The target was the thiamine biosynthesis protein ThiS from Chlorobiales.

Target sequence: MTNQITLNGKVLPIERELTVVEFLRQQNISPDEKGIAIAINEAVINRRAWERVRIKANDRVEIVHATQGG

Starting nanobody, numbered sequentially along the chain: EVQLAESGGGLVEPGGSLRLSCAASGRILGINAMGWGRQAPGKQRELVATIFSSGALYYVDSVKGRFTISRDNAKNTVYLQMNSLKPEDTAVYYCNALVQLSPGQSRLSWGQGTQVTVSS

All structures were predicted, and every outcome reflects a computed assessment of the interface rather than a measurement of binding.

Trial 1 applied N32D + A56S + L98I + G104D to the starting template. Binder Leu98 in CDR3 had packed against target Asn8, while the other positions only grazed the target. The modelled interface deteriorated sharply. No reliable pose emerged, so the added negative charges could not be separated from the other changes as a cause.

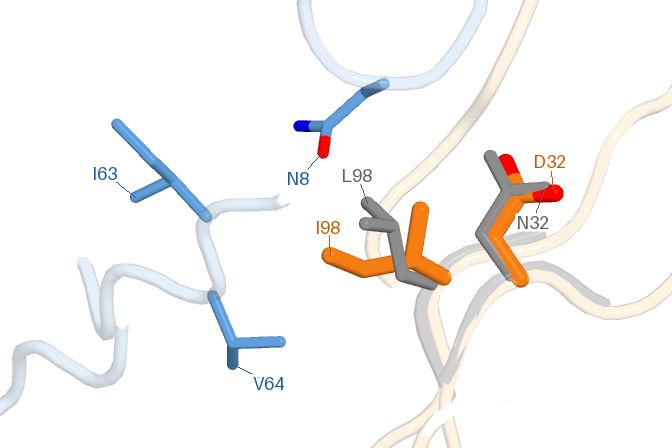
L98I and N32D overlaid on the template pose near target Asn8, Ile63 and Val64, with old side chains gray, new ones orange and target residues blue. Here and below, any dashes link polar atoms that lie close in one sampled model; a bond that most other predictions lack is treated as absent in the text.

Trial 2 tested N32K + A56S. Asn32 in CDR1 had brushed target Glu62, and Ala56 in CDR2 had brushed target Glu42 and Val44. The pair was predicted to be tolerated, with no real gain, and the template stayed. Ser56 hydrogen-bonded to the backbone of target Glu42 and Val44, while Lys32 remained peripheral. The new bonds may merely have replaced bonds to water.

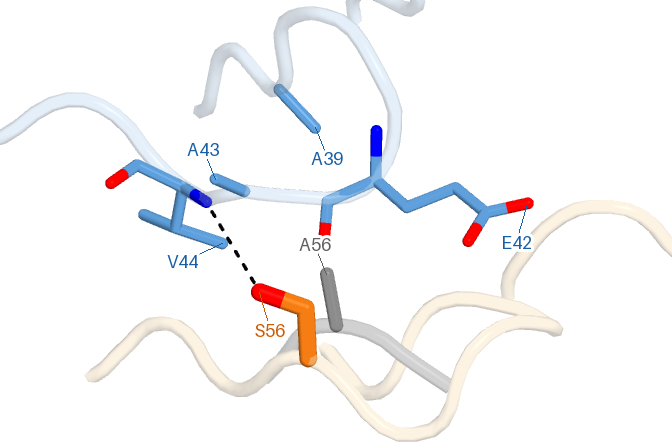
A56S beside target Glu42, Ala43 and Val44.

Trial 3 combined F52L + L98K. Phe52 in CDR2 had rested on target Ala39, Val44, Glu62 and Val64, and Leu98 on target Asn8. The calculation strongly disfavored the variant and could not place it confidently. Leucine may have covered this largely nonpolar patch less well than a ring, though the lysine could also have been responsible.

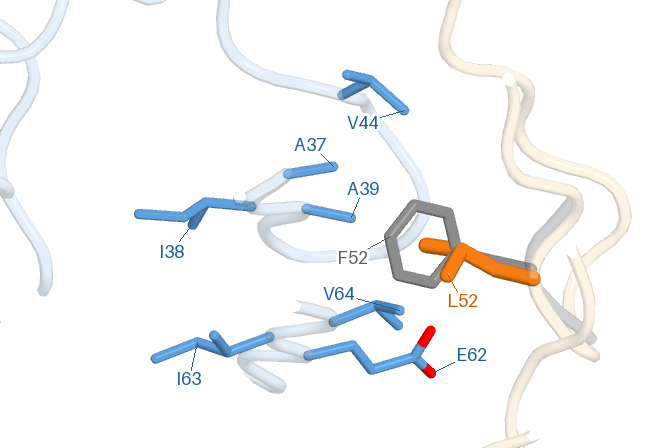
F52L with target Ala39, Val44, Glu62 and Val64.

Trial 4, F52L + Y58F, altered the same phenylalanine and CDR2 Tyr58, which lay against target Ala37 and Val44. It was far inferior by the score, with an uncertain pose. Since position 58 lost only a hydroxyl, suspicion fell on the missing ring at 52, without proof.

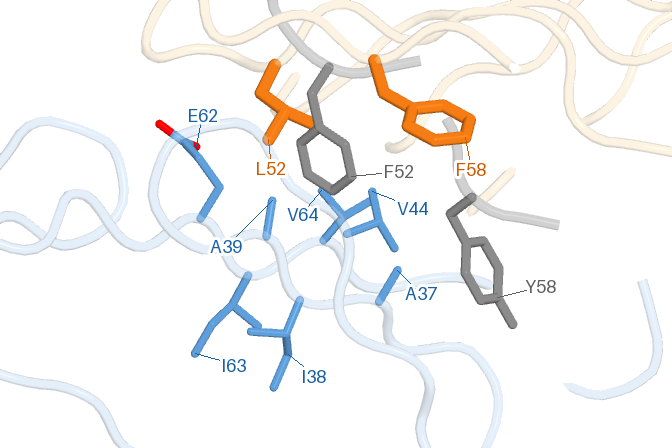
F52L and Y58F near target Ala37, Ala39, Val44 and Val64.

Trial 5 introduced L57H + S106Y. Leu57 had skimmed target Val44, while Ser106 in CDR3 had packed against target Asn8 and hydrogen-bonded to its backbone. The modelled interface deteriorated. The placement was unreliable, but tyrosine may have been too bulky for so close an approach.

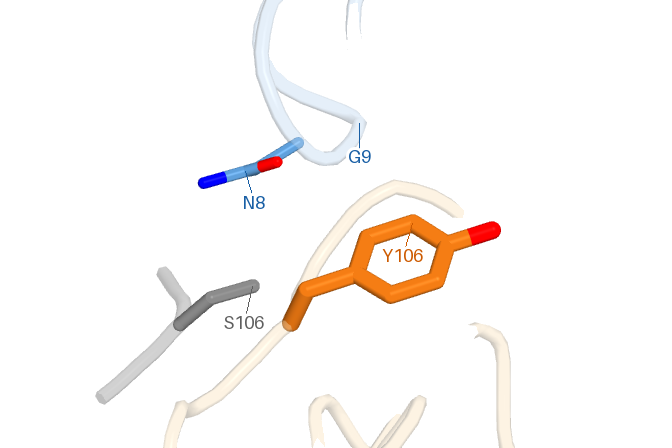
S106Y beside target Asn8 and Gly9.

In trial 6, A56D + Q105I replaced the alanine near target Glu42 and Val44 and a CDR3 glutamine with no persistent contact. The changes were predicted to be damaging. Repulsion between binder Asp56 and target Glu42 was plausible, although no dependable pose supported it.

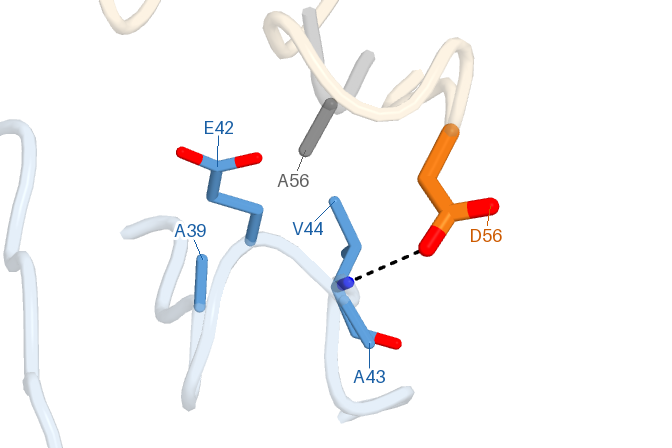
A56D near target Glu42 and Val44.

Trial 7 made F52Y + S53D + S54Y + G104E. Besides Phe52, it changed Ser53, lightly touching target Glu62, Ser54, packed against target Glu42, and Gly104, skirting target Gly9 and Lys10. The variant was heavily disfavored, and its position was unresolved. Added acid and bulk beside the target glutamates may have contributed.

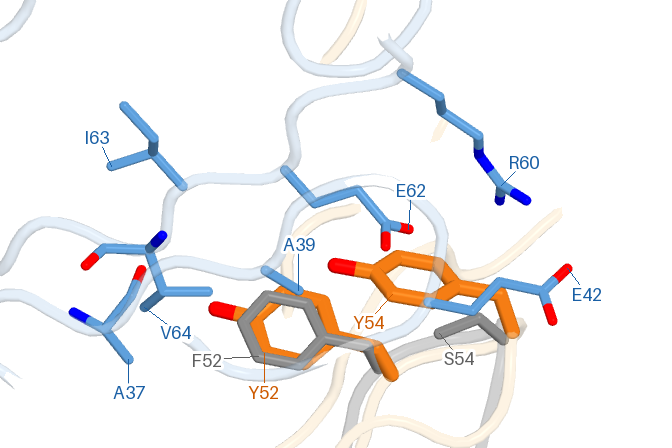
F52Y and S54Y overlaid on the template pose near target Ala39, Glu42, Glu62 and Val64.

Trial 8, F52L + S53N + S54P + Y58L, remodelled the CDR2 residues facing the target's Ala37, Ala39, Glu42, Val44, Glu62 and Val64. The modelled interface deteriorated greatly, leaving no trustworthy arrangement. Both aromatic rings were gone, and proline could also have distorted the loop.

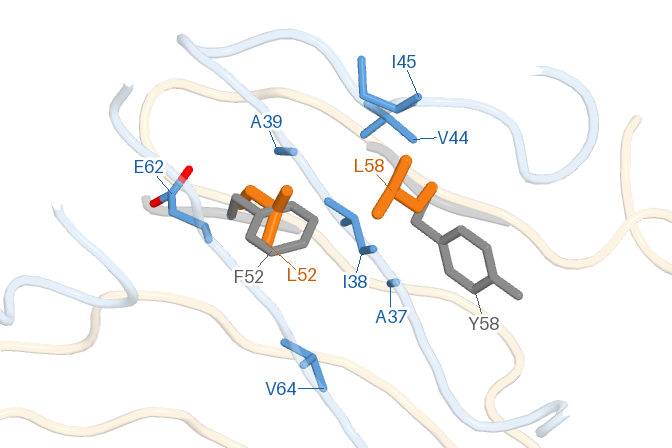
F52L and Y58L superimposed on the template pose near target Ala37, Ala39, Val44 and Val64.

Trial 9 tested T50I + F52P + L98Q + S106G. Thr50 had grazed target Ala37 and Val64, Phe52 had covered the nonpolar patch, and Leu98 and Ser106 had met target Asn8. The result was much inferior by the score. No pose was convincing, perhaps because both contact areas were disturbed together.

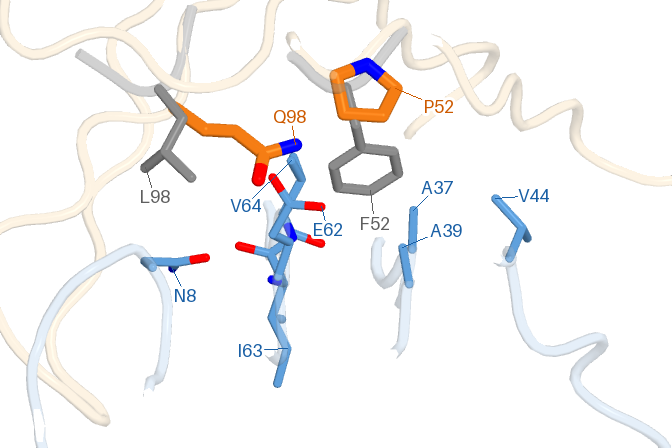
F52P and L98Q overlaid on the template pose near target Asn8, Ala39, Val44 and Val64.

Trial 10 brought together F52L + L57V + L98N + S106R, again changing the ring over the patch, the leucine near target Val44 and both partners of target Asn8. This was predicted to be severely damaging. The pose was indeterminate, and the result matched the other Leu52 variants without isolating that mutation.

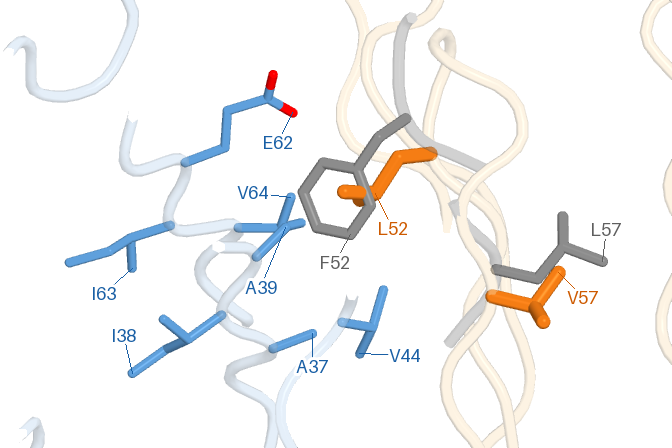
F52L and L57V near target Ala39, Val44 and Val64.

Trial 11 used G30S + N32E + S53N + L57T. Gly30 had no stable contact, Asn32 and Ser53 bordered target Glu62, and Leu57 bordered target Val44. The calculation disfavored it by a wide margin and settled on no pose. The slight original contacts did not explain this, though binder Glu32 might have repelled target Glu62.

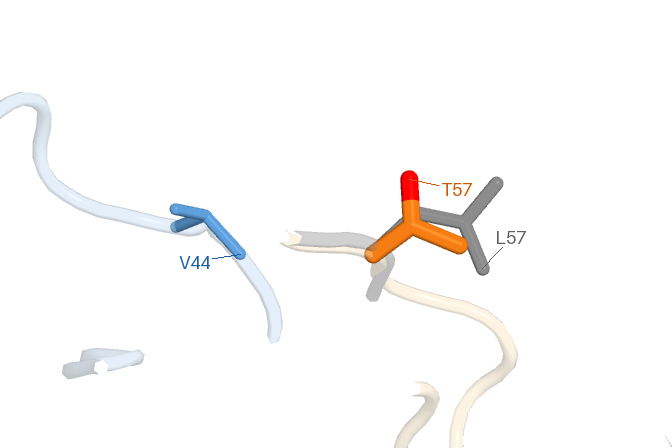
L57T superimposed on the template pose beside target Val44.

Trial 12 paired T50Y + S106H, replacing the threonine near target Ala37 and Val64 and the serine bonded to target Asn8. The modelled interface deteriorated, and the binder's location was uncertain. Either ring might have crowded a space suited to a small residue.

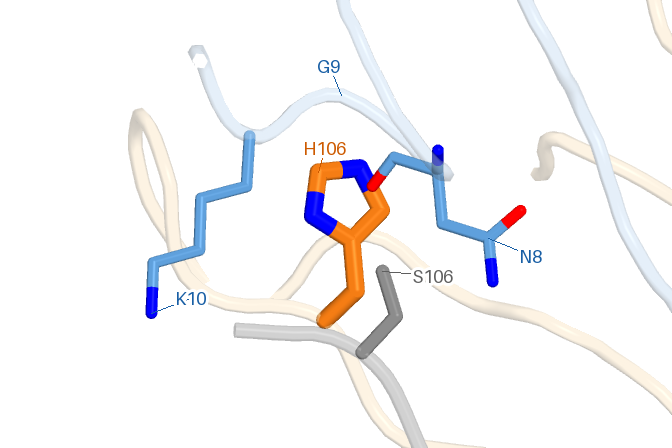
S106H with target Asn8, Gly9 and Lys10.

Trial 13 applied N32Y + A33Q + F52I + L108N. Asn32 had brushed target Glu62 and Ala33 target Val64, while Phe52 and CDR3 Leu108 both packed against that valine. The variant was far inferior by the score, without a credible pose. Loss of nonpolar cover over target Val64 was a possible cause.

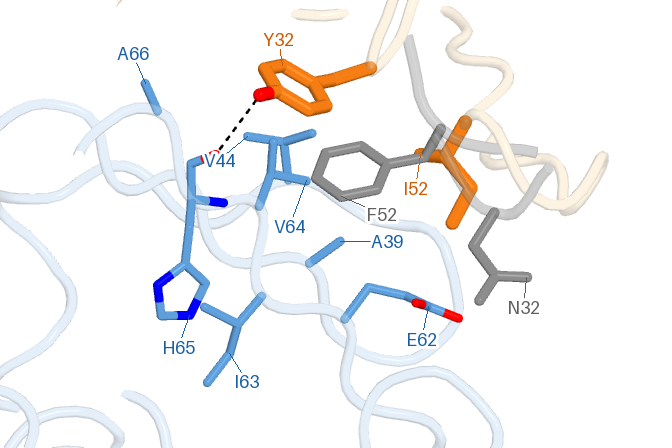
F52I and N32Y near target Val44, Glu62 and Val64.

Trial 14, N32F + L108F, changed the asparagine at the edge of target Glu62 and the leucine on target Val64. The modelled interface improved greatly, and this became the template. Phe32 packed against target Asn8 and Gly9, while Phe108 kept target Val64 and reached Gln68. The larger rings probably buried more surface, though their shares were not separable.

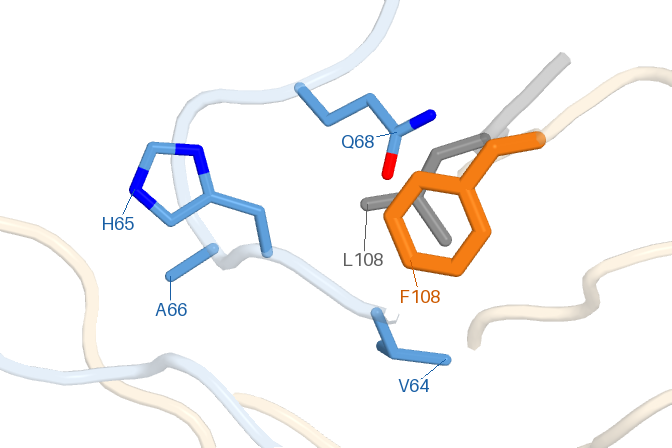
L108F with target Val64, Ala66 and Gln68.

Trial 15 made F32Y + S106Q. Phe32 had lain on target Asn8 and Gly9, and Ser106 had packed against and bonded to Asn8. The calculation disfavored the pair. Tyr32 lost target Gly9, Gln106 kept only the backbone bond, and binder Phe52 lost target Val44. New hydrogen bonds from binder Ser53 and Ser54 to target Glu62 apparently did not repay the lost packing.

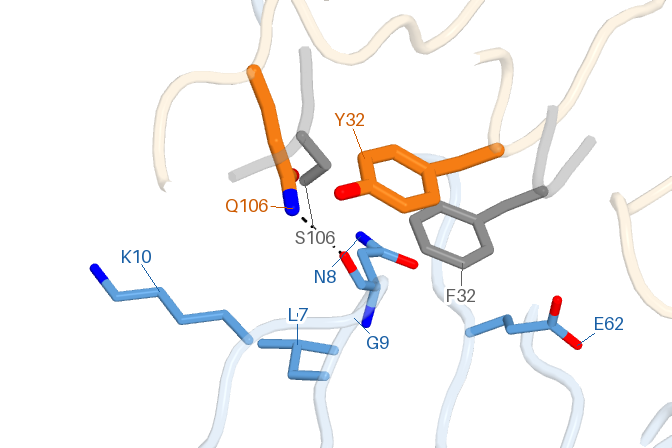
F32Y and S106Q near target Asn8, Gly9 and Glu62.

Trial 16 tested S53N + S54T + Y58S + G104Q. The serines had adjoined target Glu62 and Glu42, Tyr58 had covered target Ala37 and Val44, and Gly104 had skirted target Gly9 and Lys10. It was predicted to be highly damaging and had no assured placement. Removing the tyrosine ring was a likely contributor, even with Phe52 intact.

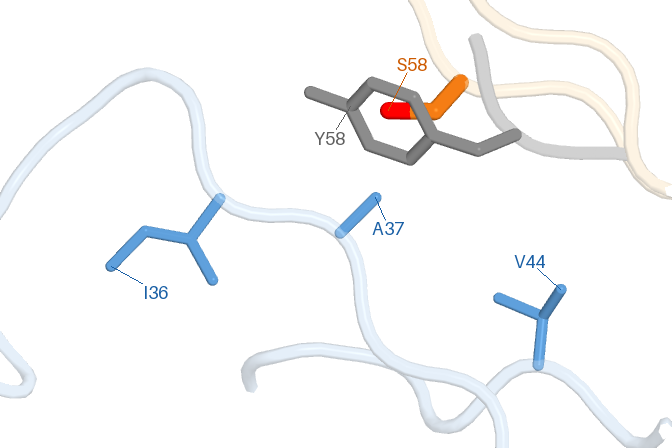
Y58S with target Ile36, Ala37 and Val44.

Trial 17 introduced L29S + F32N + S53R + P103E. Leu29 and Pro103 had no lasting contacts, Phe32 sat on target Asn8 and Gly9, and Ser53 grazed target Glu62. The variant was superior by the score and became the template. Binder Phe52 exchanged target Val44 for Ile38 and Ile63, and binder Ser54 gained a backbone hydrogen bond to target Glu62. This reseating may have outweighed the loss of Phe32 packing and of the Ser106 bond. Arg53 only brushed target Glu62, so any electrostatic benefit was conjectural, and Ser29 and Glu103 made no steady contacts.

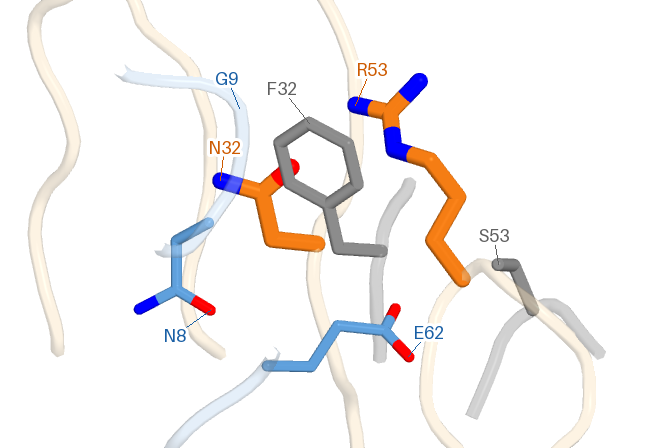
F32N and S53R near target Asn8, Gly9 and Glu62.

Trial 18 applied R53K + S54K. Arg53 had bordered target Glu62, while Ser54 had packed against target Glu42 and bonded to Glu62 through backbone and side chain. The modelled interface deteriorated sharply. The pose shifted, Lys54 retained only the Glu42 packing, and Lys53 drifted toward that glutamate. Binder Phe52 returned to target Val44 and lost Ile38 and Ile63. Positive charge seemingly could not substitute for the serine's close hydrogen bonding.

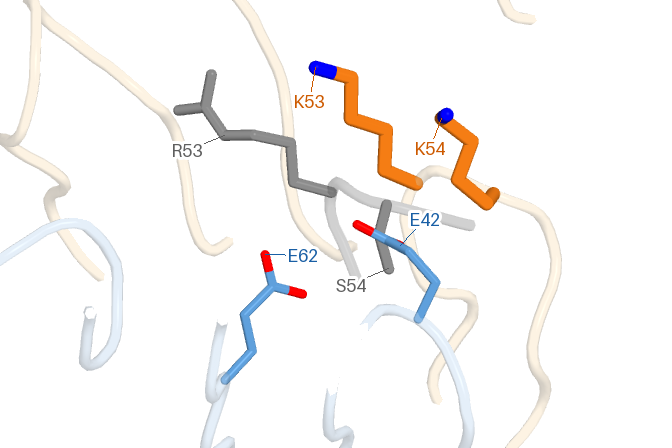
S54K and R53K with target Glu42 and Glu62.

The best design came from trial 17 and carried L29S + S53R + P103E + L108F relative to the start. It was far superior by the score, with a moderately confident predicted interface.

Final sequence: EVQLAESGGGLVEPGGSLRLSCAASGRISGINAMGWGRQAPGKQRELVATIFRSGALYYVDSVKGRFTISRDNAKNTVYLQMNSLKPEDTAVYYCNALVQLSEGQSRFSWGQGTQVTVSS

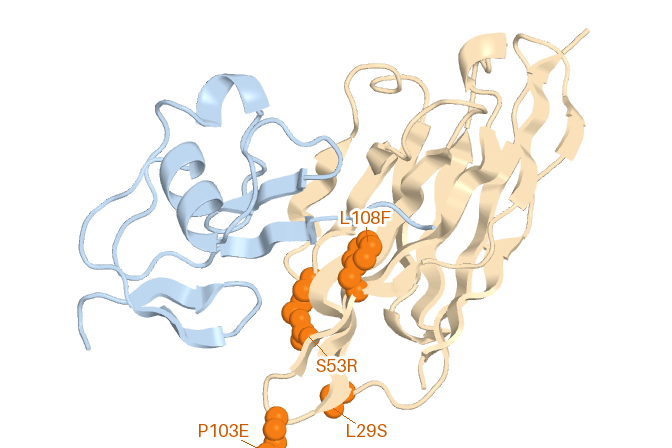
The final complex, with the target pale blue, the binder pale orange and side chains differing from the start as orange spheres.

The predictions favored aromatic cover of the target's nonpolar strands: binder Phe52 across Ala37, Ile38, Ala39, Ile63 and Val64, Tyr58 on Ala37 and Val44, and Phe108 on Val64 and Ala66. A ring at binder position 32 was dispensable. In the framework, which was never varied, Leu47 and Trp110 extended the packing around target Ala66, Trp110 bonded to the backbone of target Thr67, and Asp61 formed a salt bridge with target Arg48. Small polar residues were favored at binder 54, bonding to target Glu62, and at 106, although its bond to target Asn8 was not essential. The changes to avoid, all inferred from combined mutations, were replacing Phe52 or Tyr58, enlarging Ser54 or Ser106, and placing acids near target Glu42 and Glu62.